Side-chain replacements in a minibinder for a cupin domain-containing protein

The target is a cupin domain-containing protein from Actinomycetes, possibly a single domain of it.

Target sequence: MELLTPSARQLSAYGSSGAELLRAALVQEPQDGFAVDVVRLAARGSIGRHPTPPWQPFLIVSGRSWVSGPSGDRRPLRAGEAAPWAPGEDHASETDEGLTAVVVQCRARSLSDVEVP

Starting binder: DIFEFPEKEKGELKEDDKKFIIEIFSELIPLIEERGFKGSKEILKILKRIKEIQEDALKNGKTVEFDYN

Modelled complex:
């Protein structure tokens, strides 16, 4: 079990701008590890283009995101919606007025391998 | 990739950060339940578990730990 980060950090990778990341959970297991983060994008903020890990739901809580996959076609996402990226796909996110989202990243192909007592 | 941020983390989440996470998860869970999409049930399990863990940590002021098995 790992201690959680004490404060939010700026996400500077991939040319991202105005992006804060607060890690809510981190489980570092070789096969079934995962991370869950709360992401906030300021107005005109973005998460730069990067490849998708094996499974990475990007879940909008509030605000609106423009997301784009390998084709570059932009799609809007609203609260309660998730980006549909497949493993390895390049993708990016941006917002006009800001957003809050939750990102789940999994080493395993599916969360179904995680048992809950 | 988000996993590329610090692999080892130190310290504990502040009380305000735990409260914020709980608030955000409390808002998100019903939104996902309402819409329903492929994989949403698995996501809900993990979000609800994390919320419970953060709520327990807030009440006890302790480091959050996850245990497999």
């Amino acid at each position: 079990m790992e201690l959680l980060t004490p404060s939010a950090r700026q996400l500077s990778a991939y040319g991202s701008s105005g992006a804060e990341l607060l890690r809510a959970a981190l489980v570092q297991e070789p096969q079934d590890g995962f991370a869950v983060d709360v992401v906030r994008l300021a107005a005109r903020g973005s998460i730069g283009r990067h490849p998708t890990p094996p499974w990475q739901p990007f879940l909008i809580v509030s605000g609106r995101s423009w997301v784009s996959g390998p084709s570059g076609d932009r799609r809007p996402l609203r609260a309660g919606e998730a980006a549909p990226w497949a493993p390895g796909e390049d993708h990016a996110s941006e917002t006009d007025e800001g957003l809050t989202a939750v990102v789940v990243q999994c080493r395993a192909r599916s969360l179904s391998d995680v048992e809950v007592p | 990739d988000i996993f590329e941020f610090p692999e080892k983390e130190k310290g504990e989440l502040k009380e305000d950060d735990k409260k914020f996470i709980i608030e955000i998860f409390s808002e998100l869970i019903p939104l996902i339940e309402e819409r329903g999409f492929k994989g949403s049930k698995e996501i809900l399990k993990i979000l609800k578990r994390i919320k419970e863990i953060q709520e327990d940590a807030l009440k006890n002021g302790k480091t959050v730990e996850f245990d497999y098995n």

Nothing here was measured: all structures and outcomes are computed predictions.

Q: What does I43->F, in the binder's second helix, do to the starting design?

A: It ranks worse, so the starting design remains the current lead. Both side chains rest on target P57, L59 and L111, but phenylalanine trades W55 for V104, and binder D1 loses its backbone hydrogen bond to target Y14. The ring may be the poorer shape for this nonpolar patch.

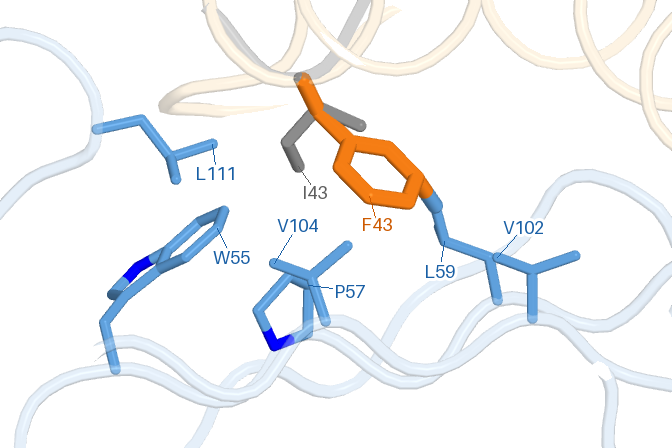
I43->F among target W55, P57, L59, V102, V104 and L111, with the old side chain gray, the new one orange and target residues blue. Here and below, any dashes link polar atoms that lie close in one sampled model; the text follows the consensus of the predictions, so the two can differ.

Q: How does Y68->K, in the binder's C-terminal loop, fare?

A: It ranks about level with the current lead and is not kept. Tyrosine lies against target V27 and E29, whereas lysine finds no lasting partner. Elsewhere, binder F5 gains contact with target R9 and binder D1 loses its bond to target Y14. The tyrosine seems dispensable in this pose.

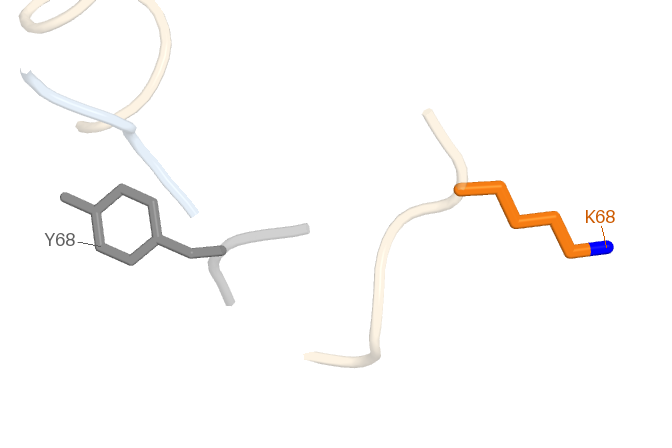
Y68->K, with the old binder overlaid on the new pose and no target residue near enough to draw.

Q: What happens when F20->E puts a charge in the binder's first helix?

A: The ranking hardly moves, and F20 stays. Its packing against target V38 and R40 gives way to a salt bridge with R40. Arginine offers both a hydrocarbon stem and a charged tip, so one interaction plausibly compensates for the other.

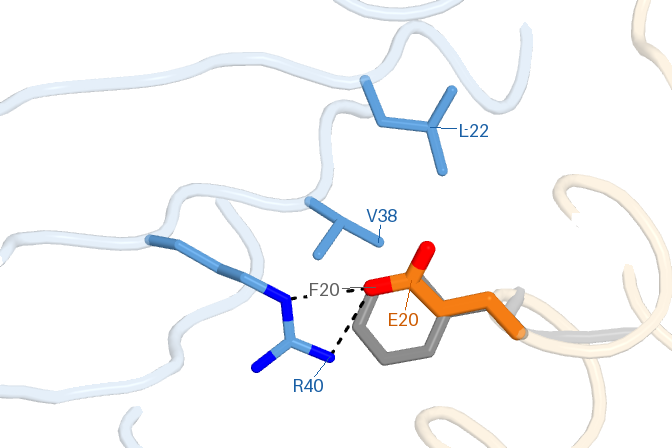
F20->E beside target L22, V38 and R40.

Q: How does the calculation treat P6->E, in the binder's N-terminal loop?

A: It shows no real preference, so proline is retained. Proline only grazes target R9 and R23, and glutamate only grazes target Q28. Neither side chain appears to contribute much.

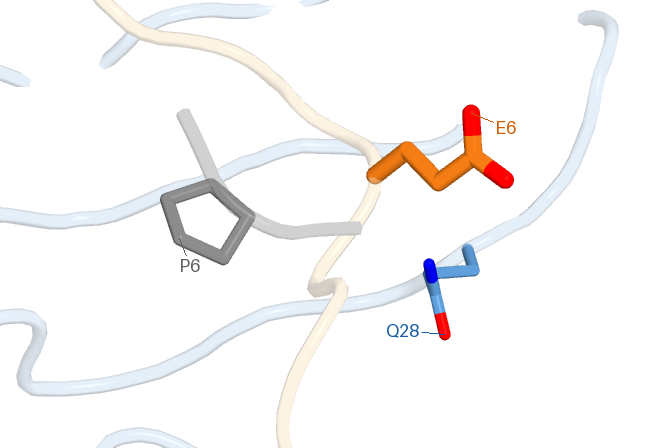
P6->E near target Q28, with the old binder overlaid on the new pose.

Q: What comes of I2->R, in the same loop?

A: The design is predicted to bind more tightly and becomes the current lead. Isoleucine packs against target Q105 and makes a backbone hydrogen bond to it, while arginine merely brushes target P53, P54 and R107.

The pose shifts, however. The backbone of binder D1 now bonds to target R107 instead of Y14. Binder F3 gains packing with target L26 and G33 while losing its backbone bond to Q105, and binder F20 leaves target R40. The benefit probably comes from this rearrangement, since arginine itself touches so little.

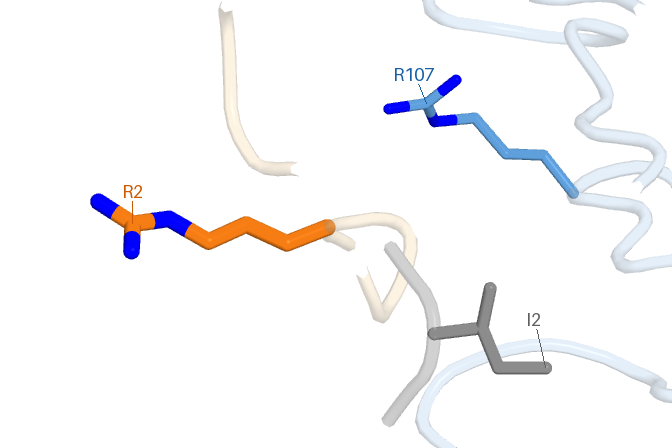
I2->R near target R107, with the old binder overlaid on the new pose.

Q: With R2 carried forward, what does L28->F do in the first helix?

A: It scores far below the current lead and is dropped. Phenylalanine keeps leucine's contacts with target L59, V61 and V102 and adds I60. Binder F20 regains target R40, but binder E4, D16 and D17 lose contacts with target Y14, P6 and T5, respectively. The larger side chain may nudge the helix enough to disturb distant interactions.

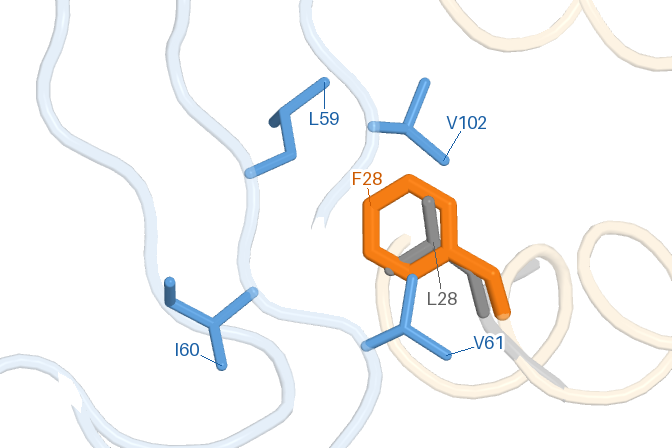
L28->F against target L59, I60, V61 and V102.

Q: What is the effect of E27->N, one position earlier?

A: The designs rank about equally, and E27 remains. Glutamate leans on target V61, which the shorter asparagine scarcely reaches. Binder Y68 and N69 also lose packing with target V27, and binder E4 with target Q105, apparently at little cost.

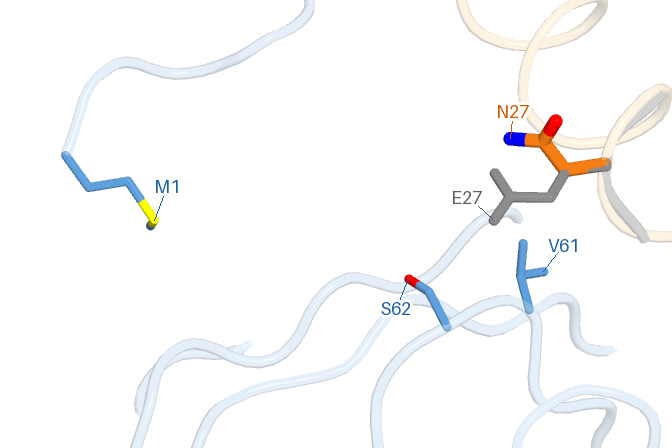
E27->N with target M1, V61 and S62.

Q: How does L28->I, which changes branching but not size, compare with the current lead?

A: It scores about the same and is not adopted. Of leucine's target partners L59, V61 and V102, isoleucine holds only V61, while binder F25 picks up target V36. Taken with the phenylalanine trial, this suggests that the site tolerates looser aliphatic packing much better than aromatic bulk.

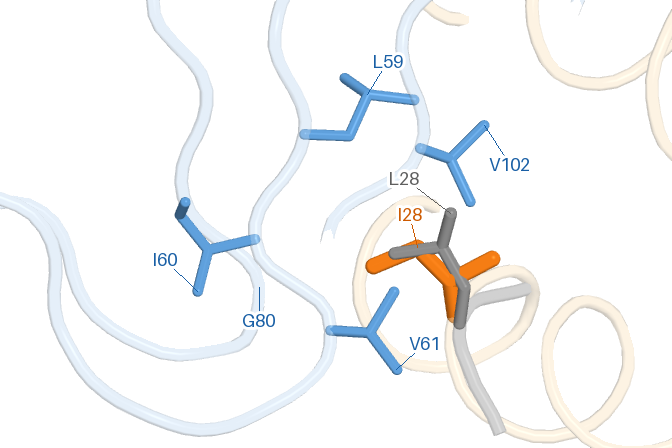
L28->I among target L59, I60, V61, G80 and V102.

Q: What follows from R49->L, in the second helix?

A: Predicted binding is essentially unchanged, so arginine stays. It packs against target V116 and hydrogen-bonds to the backbone of P117, whereas leucine makes no persistent contact. Those residues end the target chain, where mobility may make interactions worth little.

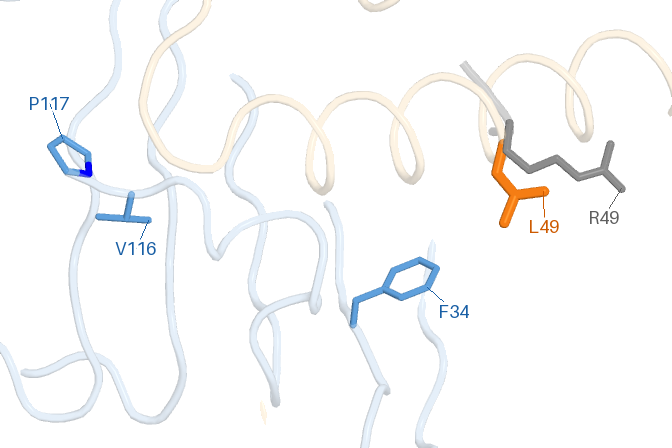
R49->L near target F34, V116 and P117.

Q: How is D1->E, which lengthens the binder's first side chain, ranked?

A: It roughly ties with the current lead and is set aside. The backbone hydrogen bond to target R107 survives, but aspartate's salt bridge to that residue goes. A charge pair at a chain end competes with water, which could explain why it is not missed.

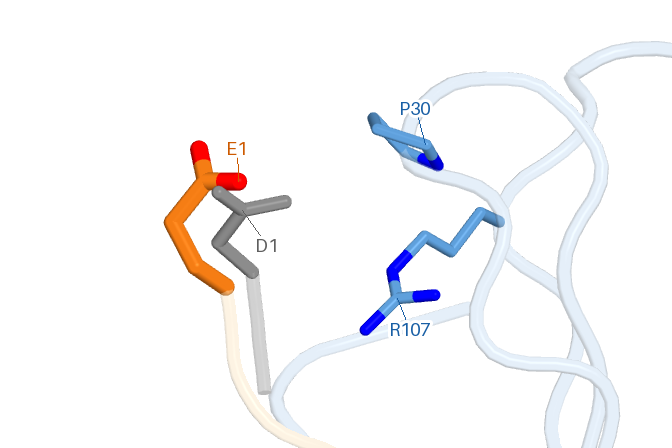
D1->E with target P30 and R107.

Q: What does F66->W do in the C-terminal loop?

A: It is favored by the calculation and joins R2 in the current lead. Either ring lies against target R23 and L26, with a hydrogen bond between the binder backbone and that of L26. Farther off, binder D16 moves from target P6 to L4 and the T5 backbone, nearing the like charge of target E2, while binder D17 and F20 lose target T5. The broader ring may cover its partners better, but the contacts do not settle the cause.

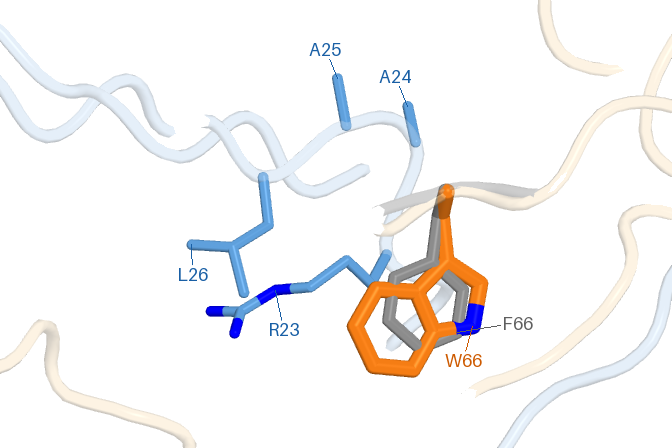
F66->W beside target R23, A24, A25 and L26.

Q: What happens when E42->L removes a charge from the second helix?

A: The design scores above the current lead and takes its place. Glutamate contacts target L111 and S112, whereas leucine sits among C106, L111 and V114. Binder F25 also gains target V36. This largely nonpolar patch probably suits a hydrocarbon better than a carboxylate, which is costly to shield from water.

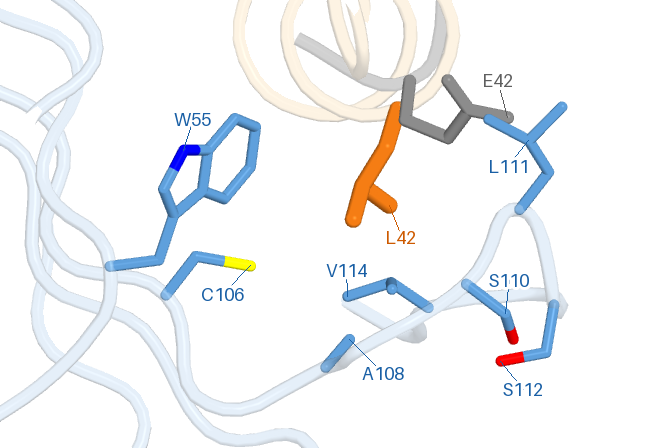
E42->L among target W55, C106, A108, S110, L111, S112 and V114.

Q: In a binder now carrying R2, L42 and W66, what does I24->V do to the first helix's fit?

A: It makes no appreciable difference to the ranking, and I24 is kept. Valine reaches the same target residues, V38, V61 and T100, so isoleucine's extra carbon seems unnecessary.

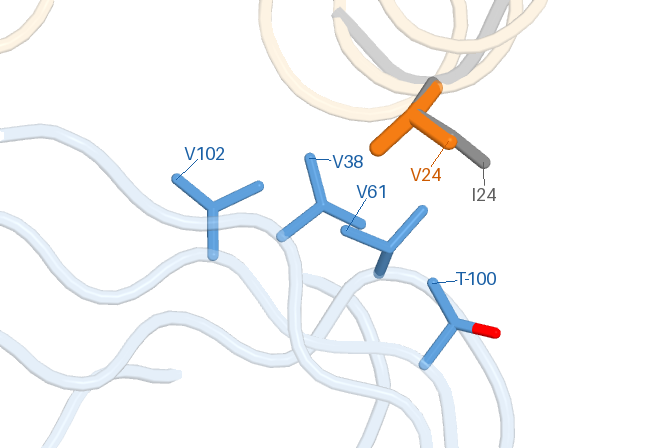
I24->V against target V38, V61, T100 and V102.

Q: How does F3->D, in the N-terminal loop, fare?

A: The variant is predicted to bind more weakly and is discarded. Phenylalanine nestles among target L26, Q28, G33, F34, A35, P54, Q105 and R107. Aspartate instead forms a salt bridge with target R23 and a hydrogen bond to Q105, and neighboring binder E4 rearranges its contacts. The new polar links apparently cannot make up for the ring's broad packing.

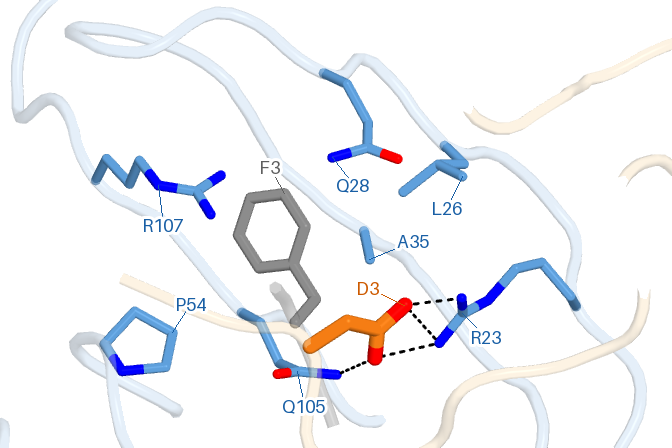
F3->D with target R23, L26, Q28, A35, P54, Q105 and R107.

Q: And what of F3->M, a nonpolar replacement at that position?

A: It is disfavored by the calculation too, so F3 stays. Methionine preserves much of the packing but misses target Q28 and P54, and binder E4 stops packing against target Q105. Nonpolar character alone seems insufficient, and a flat, rigid ring likely fills the site better.

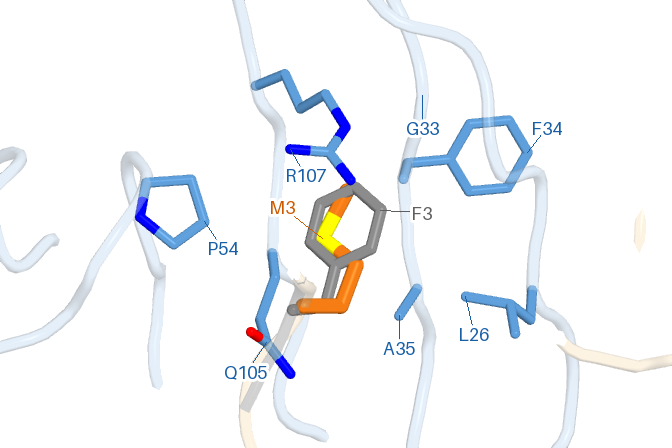
F3->M with target L26, G33, F34, A35, P54, Q105 and R107.

Q: Where does L42->I, in the second helix, rank?

A: It lands about even with the current lead, which keeps leucine. Isoleucine only skims leucine's target partners C106, L111 and V114, along with R109 and S110. The earlier gain here may therefore owe more to removing glutamate than to leucine's exact fit.

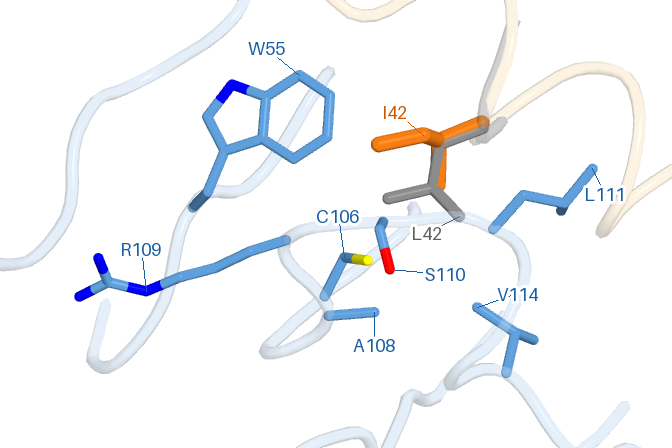
L42->I among target W55, C106, A108, R109, S110, L111 and V114.

Q: What does I21->M do in the first helix?

A: It ranks far worse and is rejected. Both side chains contact target L22 and A24, so the local partners do not explain the drop. Elsewhere, binder E4 loses its hydrogen bond to target Y14, binder E7 its salt bridge with target R9, and binder D17 its bond to the backbone of target S7. Compact, branched isoleucine may seat the helix in a way that supports these links.

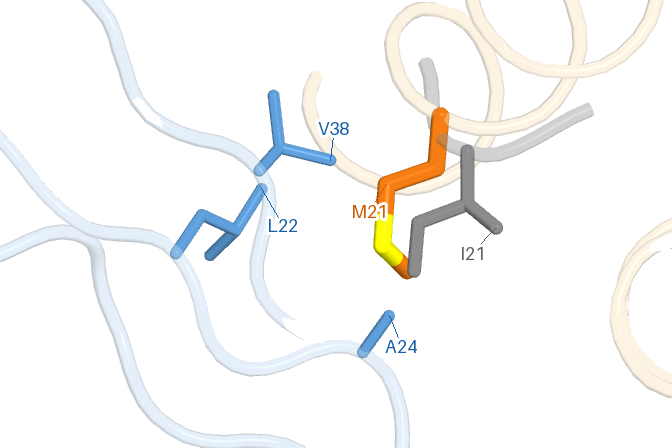
I21->M beside target L22, A24 and V38.

Q: What is the outcome of D67->M, in the C-terminal loop?

A: The calculation is about indifferent, and D67 remains. Either residue makes only glancing contact with target L26. Binder I32 gains target G80 and binder F3 loses target Q28, with no evident net effect.

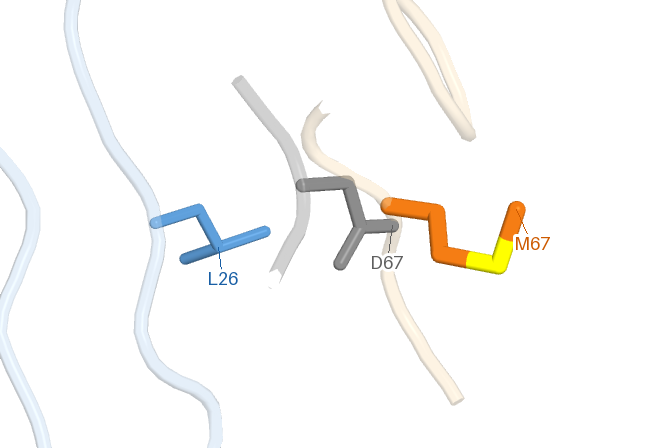
D67->M near target L26.

The best design overall carries I2->R + E42->L + F66->W. It ranks far better than the starting binder, and its interface is predicted with confidence.

Final binder: DRFEFPEKEKGELKEDDKKFIIEIFSELIPLIEERGFKGSKLILKILKRIKEIQEDALKNGKTVEWDYN

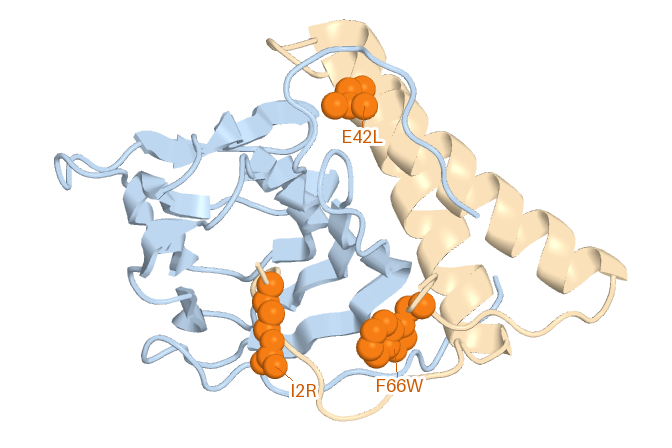
The final complex, with the target pale blue, the binder pale orange and the side chains from I2->R + E42->L + F66->W as orange spheres.

The predictions favor a binder that lays well-fitted nonpolar side chains across the target's strands. In the first helix, binder I21 meets target L22 and A24, while binder I24, F25 and L28 cover the surface around target V36, V38, L59, V61 and V102. Position 21 prefers isoleucine, position 24 accepts isoleucine or valine, and position 28 accepts leucine or isoleucine. In the second helix, the calculation favors isoleucine at 43, facing target W55 and P57, and an aliphatic residue at 42, near target C106, L111 and V114.

In the binder's loops, the predictions favor phenylalanine at 3, by target F34 and P54, and tryptophan at 66, by target R23 and L26. Arginine is preferred to isoleucine at 2, probably through its effect on the pose. The polar links from binder E4, E7 and D17 to the target's N-terminal stretch look worth preserving, although no trial replaces those residues. Binder positions 1, 6, 20, 27, 49, 67 and 68 each tolerate the replacement tried. What the predictions advise against is phenylalanine at 28 and methionine at 21 above all, followed by phenylalanine at 43, glutamate at 42, and aspartate or methionine in place of the ring at 3.